Student: What is the target, and where does the binder sit on it?

Tutor: It is an HTH cro/C1-type domain-containing protein. The site is a mostly helical surface where charged side chains surround exposed leucines. Every structure and outcome here is computed, with nothing measured in a lab.

Student: The target sequence is: MILVRQEIGDVLRDFRLQKGHTLRQVSGKASVALGYLSEVERGQKEASSEILAAVAEALDVPISAIMREVGERISVLEGLHPITDVVPDDLASLSDGVSAPELSLR

The starting binder, a nanobody, is: QVQLVESGGGLVQPGGSLRLSCAASGFTIGDDHMTWVRQAPGKGPEWIAVISPRGHTRRTDSTKGRFTISRDNAKNTLYLQMTSLKPEDTALYYCAKEDKDDADSFYRGPGTQVTVSS

In silico complex, binder last:
């Protein structure tokens, strides 16, 4: 079963860590409770549209970039053609076993 | 107790390659997000790349795709493959992870020095 909230949470955390921001920095800037943002990132809570907008603004990341990355990850889980900037620790394990992916993006 | 120990740095010519390693203990690296960070002399830290528990990665644009984060869960070890090295890549490189008991801090290792000089 694909849990969209889990993919959204993972993507938010990936963007936050890539920018070197702590959970406290982002939760403070977005005016959300630290524990709530932690639960959102772990996929334990659904982020409302307002929470997504506030977090995206705090991260200085367009919502469209977040949703595009979520869509790409869900597409891989659905067994669709992967188009990804993600470089996992083993490209063979990334293929998910249902189709041979093309070369990685670009 | 979380412990991170980096290795693989050294002196290298421009255009060269290095693979940095980060040996982890006290936790399972596949269960948490792991990052590589570098700090050049006189500069603040720069977050180079992140890898998620499920293997998704993101990396900074400043390295122009020359650096690749990866891990080996069986060895509990994180890697940074660096290629086409330039003098501006000279820095202390260290791996880091969030401290889940302190939302303001990261665990990090002592770092490994990379020096790119012609």
């Amino acid at each position: 079963m694909i849990l969209v909230r889990q993919e959204i949470g993972d993507v938010l955390r990936d963007f936050r860590l890539q920018k070197g921001h702590t959970l406290r920095q982002v939760s403070g800037k977005a005016s959300v409770a630290l524990g709530y943002l932690s639960e959102v990132e772990r996929g334990q809570k659904e982020a409302s549209s307002e929470i997504l907008a506030a977090v995206a603004e705090a991260l200085d990341v367009p919502i469209s970039a977040i949703m595009r990355e979520v869509g790409e990850r869900i597409s891989v889980l659905e067994g669709l053609h992967p188009i990804t900037d993600v470089v996992p620790d083993d490209l063979a394990s990334l293929s998910d076993g249902v189709s041979a992916p093309e070369l990685s993006l670009r | 107790q979380v412990q991170l120990v980096e290795s693989g740095g050294g002196l290298v010519q421009p255009g060269g390659s290095l693979r940095l390693s980060c040996a982890a203990s006290g936790f399972t690296i596949g269960d948490d997000h792991m990052t590589w960070v570098r700090q050049a002399p006189g500069k603040g830290p720069e977050w180079i790349a992140v890898i998620s528990p499920r293997g998704h990665t993101r990396r900074t644009d400043s390295t122009k795709g020359r650096f690749t984060i990866s891990r080996d869960n069986a060895k509990n070890t994180l890697y940074l493959q660096m290629t086409s090295l330039k003098p501006e890549d000279t820095a202390l490189y260290y791996c880091a992870k969030e401290d889940k008991d302190d939302a303001d801090s990261f665990y990090r290792g002592p770092g490994t020095q990379v020096t790119v000089s012609s």

What holds them together?

Tutor: Numbering runs sequentially along each chain, not by an antibody scheme. In the binder's CDR1, D32 forms a salt bridge with target R13, and H33 lies against target R13 and L17. In CDR2, V50 and R58 cover the target's D14 to Q18 stretch, R54 pairs with target E7 and D10, and H56 meets target R73. In CDR3, E98 pairs with target R13 and R16, A103 and D104 meet target R24, and F106 rests on target L17. Each step makes swaps in the reference, the best binder so far.

Student: What happens with H33D, A103M and D104W?

Tutor: The variant ranks far worse and has no reliable pose. The swaps remove the histidine that hydrogen-bonds to target R13 and D14, remove the charge paired with target R24, and add bulk near target L34. Their separate effects are unknown.

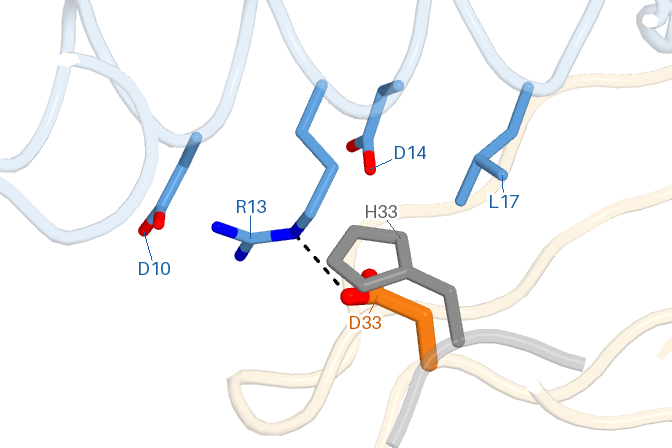
H33D beside target D10, R13, D14 and L17, with the old side chain gray, the new one orange and target residues blue. In every panel, a dashed line is a polar contact in that particular model; the text counts only contacts that most of the models share.

Student: And R54N with G55S?

Tutor: These are predicted to impair binding severely, and the binder cannot be placed with confidence. Neutral asparagine cannot replace arginine's salt bridges to target E7 and D10. Binder G55 has no lasting contact, but its flexibility could matter too.

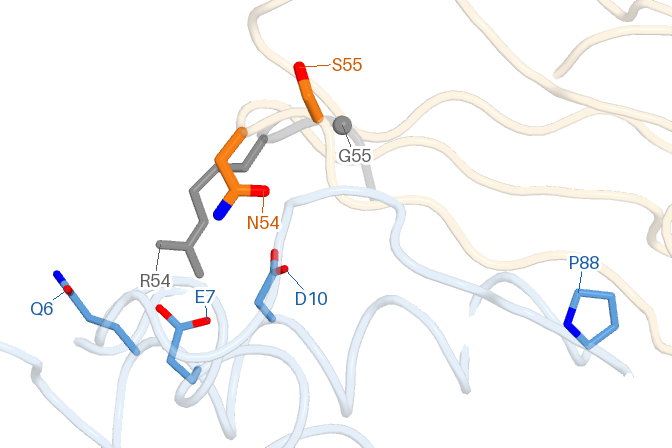
R54N and G55S near target E7 and D10.

Student: What about R54L alone?

Tutor: It ranks worse. The pose shifts, and leucine only grazes target E7 and D10, where arginine forms salt bridges. That acidic patch probably favors a positive partner over a hydrocarbon.

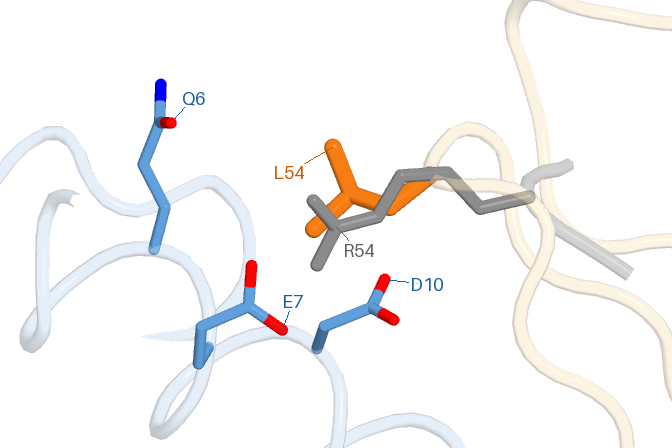
R54L beside target Q6, E7 and D10.

Student: How do I29F, H33Y and D102N fare?

Tutor: They are predicted to improve binding, and all three enter the reference. Binder Y33 gives up histidine's hydrogen bonds to target R13 and D14, bonds to the backbone of target D10, and lies across R13, D14 and L17. The pose moves, and binder D32 loses its salt bridge. Neither position 29 nor 102 steadily touches the target before or after, so tyrosine's longer reach is a plausible explanation, though this step does not isolate it.

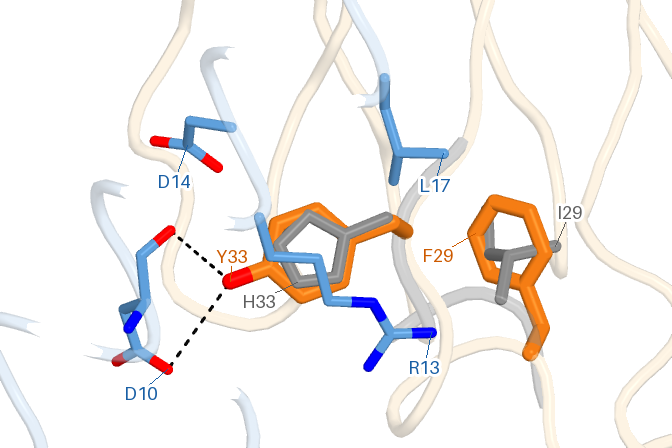
H33Y and I29F with target D10, R13, D14 and L17, the old binder laid onto the new pose.

Student: What does F106Y do?

Tutor: It is predicted to diminish binding. Phenylalanine contacts target L17 and L103, and its backbone bonds to that of target S104. In a shifted pose, tyrosine keeps L17 but exchanges the others for target T22 and a hydrogen bond to the backbone of target H21. The added polar contact apparently does not repay what is lost.

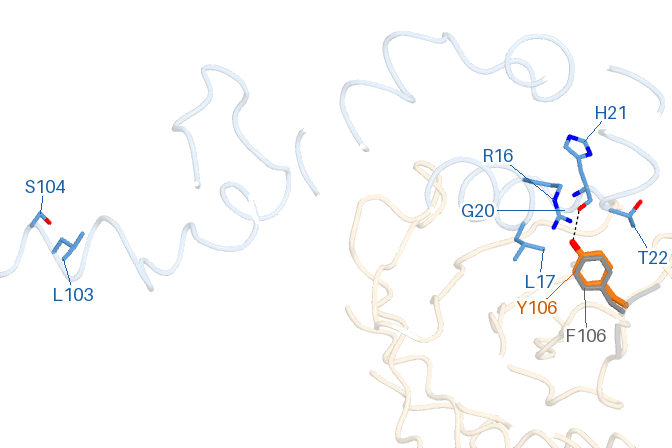
F106Y among target L17, H21, T22, L103 and S104.

Student: And H56S?

Tutor: It ranks far worse. Histidine rests against target R73, whereas serine hydrogen-bonds to target D14 and R73 as the binder repositions. This suggests that a ring against the arginine is worth more here than those hydrogen bonds.

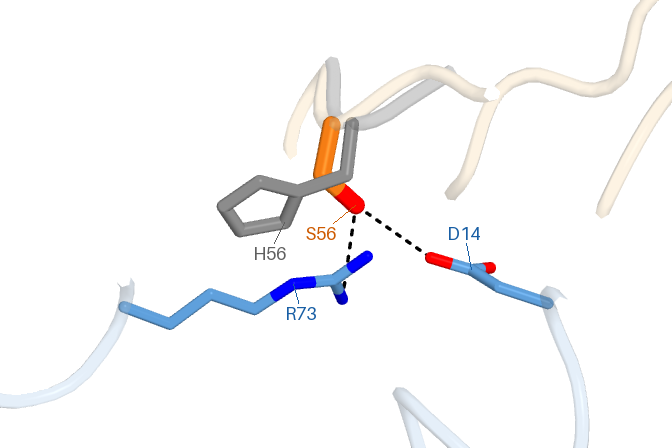
H56S beside target D14 and R73.

Student: What comes of R54Y, D104N and F106Q together?

Tutor: That variant is predicted to bind much more weakly, with no trustworthy pose. It lacks the charges that pair with target E7, D10 and R24, and the ring that covers target L17. Any of these losses could contribute.

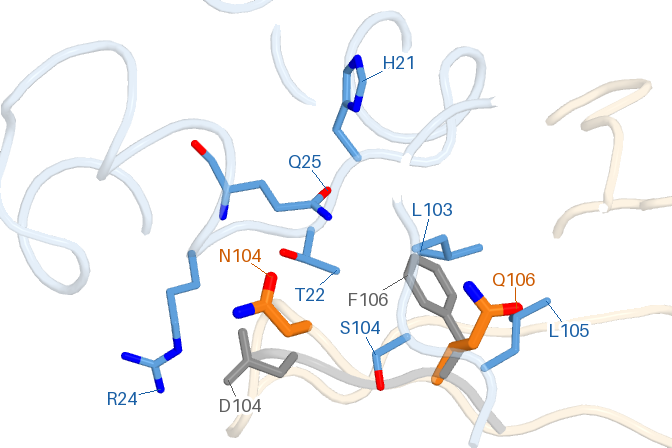
F106Q and D104N near target T22, R24 and L103, the variant laid onto the earlier design's pose.

Student: How about R54E with S105N?

Tutor: The pair ranks worse. Glutamate replaces the salt bridges to target E7 and D10 with a negative charge close to D10, while binder position 105 loses only a faint touch on target S104. Repulsion is a likely cause, consistent with R54L in pointing to a preference for positive charge.

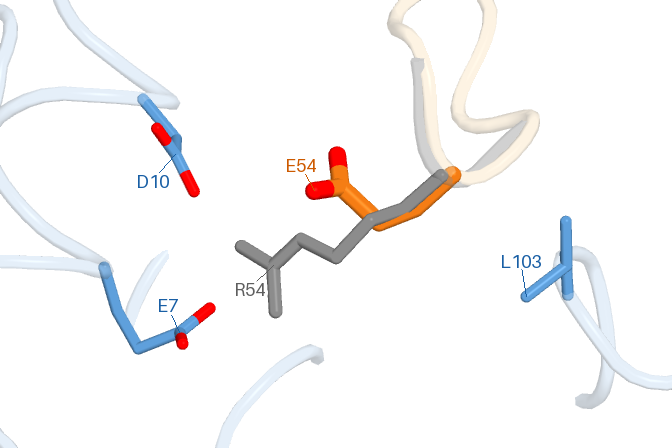
R54E near target E7, D10 and L103.

Student: What does H56W give?

Tutor: It is predicted to boost binding and joins the reference. With an adjusted pose, tryptophan keeps histidine's contact with target R73 and extends onto target V76 and L77. Its larger ring system probably buries hydrophobic surface that histidine cannot reach.

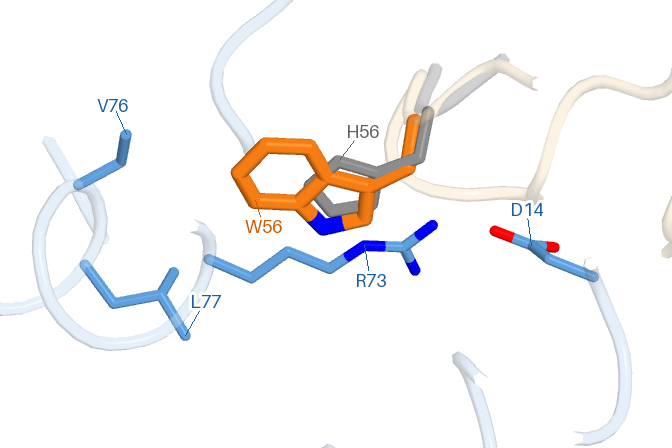
H56W with target D14, R73, V76 and L77.

Student: And W56Y from there?

Tutor: It is predicted to bind more weakly. Tyrosine still lies against target R73 but loses V76 and L77. Being aromatic seems insufficient without the breadth to cover those residues.

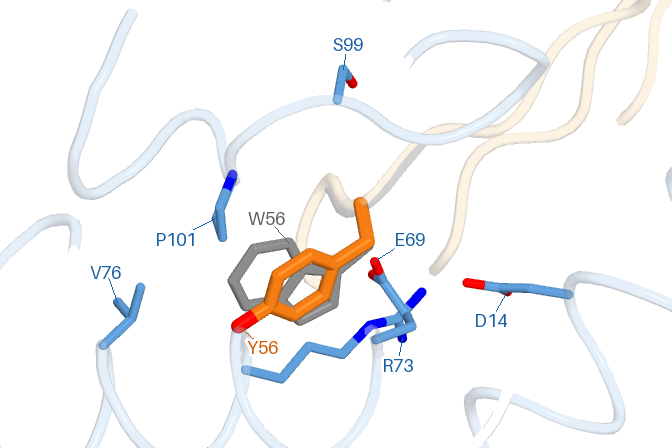
W56Y near target D14, R73 and V76, the old binder laid onto the new pose.

Student: What about R59S?

Tutor: It ranks about the same, so the reference keeps R59. Either side chain only brushes target Q18. Binder W56 picks up contacts with target L103 and L105, without evident benefit.

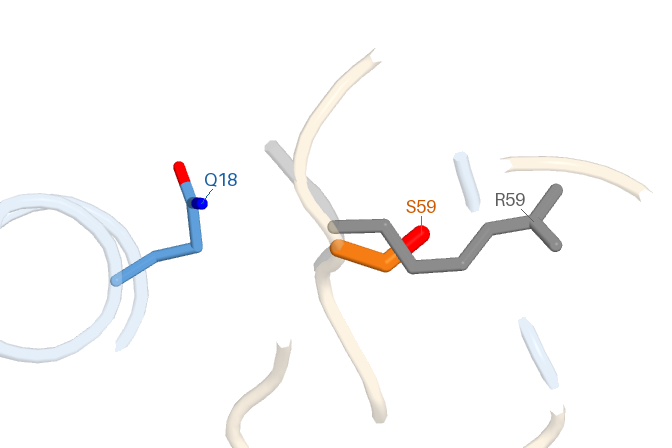
R59S beside target Q18.

Student: How does the step with P53V, W56S and A103D turn out?

Tutor: It is predicted to diminish binding sharply, leaving no dependable pose. Serine cannot supply tryptophan's cover of target R73, V76 and L77. Binder P53 has no steady contact but may shape its loop, and position 103 gains a charge beside target R24 and L34. This step cannot divide the blame.

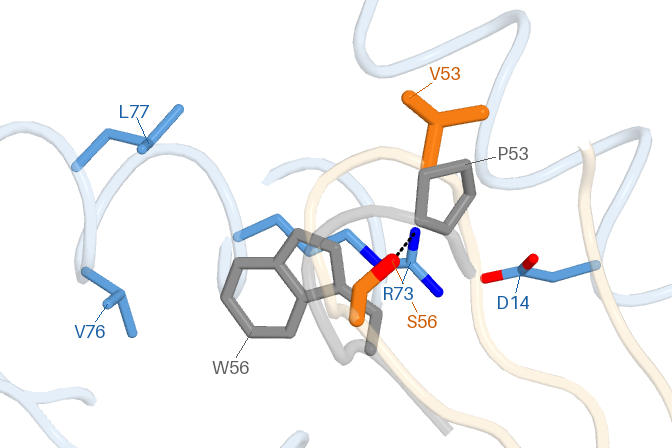
W56S and P53V with target D14, R73, V76 and L77.

Student: And A103D by itself?

Tutor: Predicted binding is essentially unchanged, and A103 stays. Alanine touches target R24 and L34. Aspartate keeps L34 and uses its backbone to hydrogen-bond with target T22 and the backbone of R24. The previous drop therefore probably owes more to the other swaps.

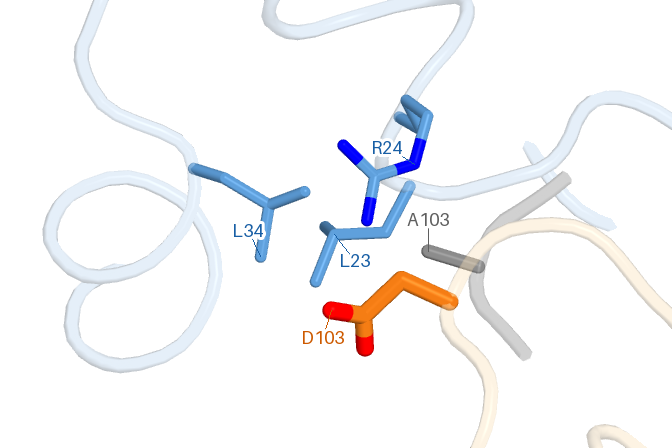
A103D beside target L23, R24 and L34.

Student: What of D31S, W56S and A103L?

Tutor: They rank far worse. Binder position 31 makes no steady contact either way, and binder L103 touches target L23 and L34 instead of R24 and L34. Binder S56 hydrogen-bonds to target R73 but loses tryptophan's broad packing. Given H56S, that loss is the leading suspect.

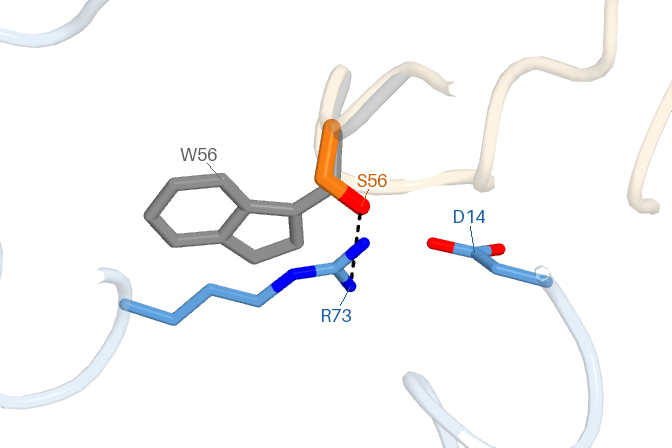
W56S near target D14 and R73, the old binder laid onto the new pose.

Student: What follows from Y33I, T35V and W56Q?

Tutor: They are predicted to impair binding greatly, and the pose is uncertain. Binder T35 only skims target L17, but Y33 bonds to target D10 and covers R13 and L17, while W56 covers the patch around target V76. Removing both rings plausibly costs too much packing.

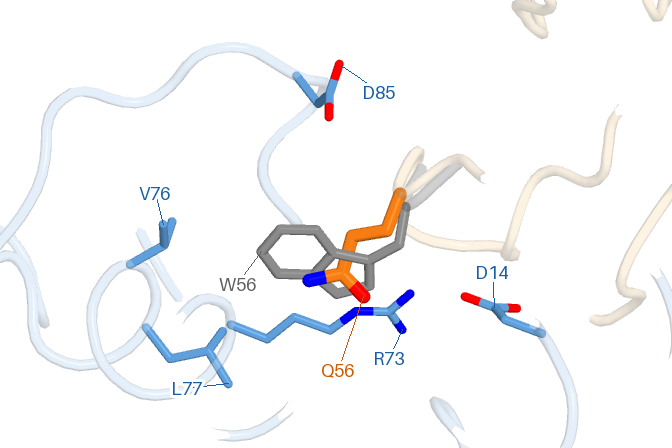
W56Q near target R73, V76 and L77, the variant laid onto the earlier design's pose.

Student: And Y33E, V50N and R58V?

Tutor: This combination ranks far worse, again without a credible pose. In the reference, these binder residues together cover target R13, D14, F15, L17 and Q18. Glutamate could be repelled by target D10 and D14, asparagine makes a nonpolar contact polar, and valine lacks arginine's reach, but none is tested alone.

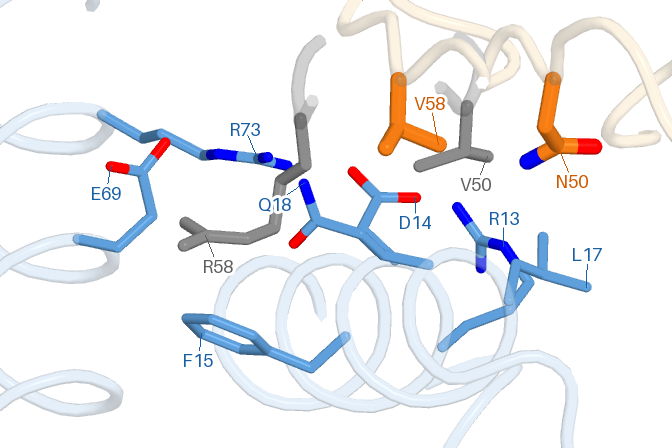
R58V and V50N with target D14, F15, L17 and Q18.

Student: What do K100Y and S105G do?

Tutor: The variant is predicted to bind more tightly and becomes the reference. Lysine has no stable contact, whereas binder Y100 nestles against target R13, L23 and S38 and hydrogen-bonds to S38 and E41. Binder G105 lightly touches target T22, where serine has no steady partner. As the pose shifts, binder D32 regains its salt bridge to target R13, and the backbone of binder N102 bonds to target R24. Tyrosine's ring and hydroxyl seem suited to this mixed surface, though glycine may help the loop settle.

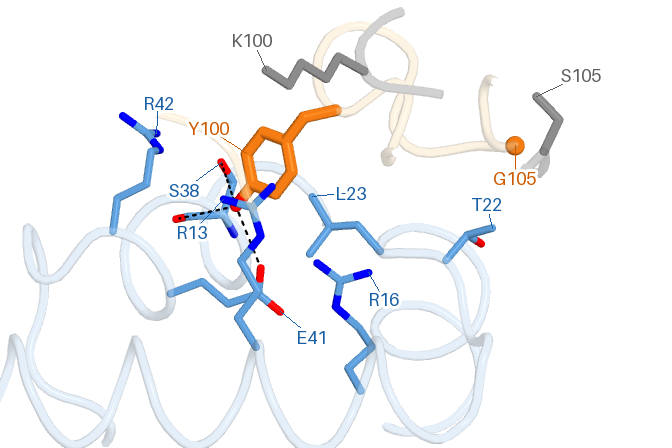
K100Y and S105G among target R13, T22, L23, S38 and E41.

Student: Which design is best overall?

Tutor: This last reference, carrying I29F, H33Y, H56W, K100Y, D102N and S105G. It ranks far better than the start, and its predicted interface is confident. Its sequence is: QVQLVESGGGLVQPGGSLRLSCAASGFTFGDDYMTWVRQAPGKGPEWIAVISPRGWTRRTDSTKGRFTISRDNAKNTLYLQMTSLKPEDTALYYCAKEDYDNADGFYRGPGTQVTVSS

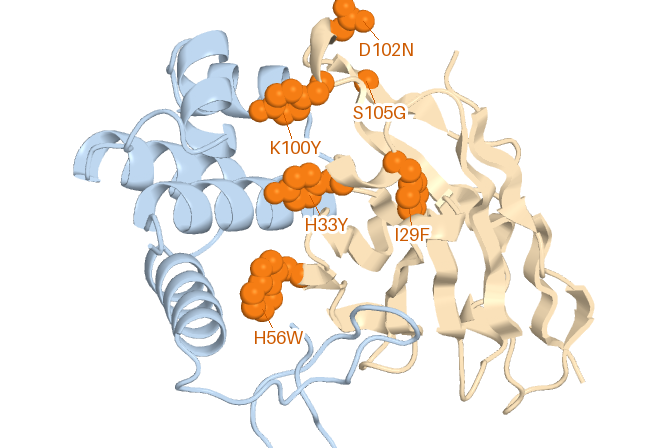
The whole final complex, with the target pale blue, the binder pale orange and side chains that differ from the start as orange spheres.

Student: So what does this target want from a binder?

Tutor: The predictions favor broad aromatic packing alongside matched charges. Single swaps support tryptophan at binder position 56, over target R73, V76 and L77; arginine at 54, facing target E7 and D10; and phenylalanine at 106, on target L17. Tyrosines at binder positions 33 and 100 combine packing with hydrogen bonds, though their support comes from combined swaps.

The favored design also keeps binder D32 and E98 acidic near target R13, with binder V50 and R58 against the helix bearing target Q18. Binder positions 59 and 103 tolerate the single swaps tried. The predictions argue against removing the positive charge at 54, adding a hydroxyl at 106, and especially shrinking 56 to a small polar residue, even one that makes new hydrogen bonds.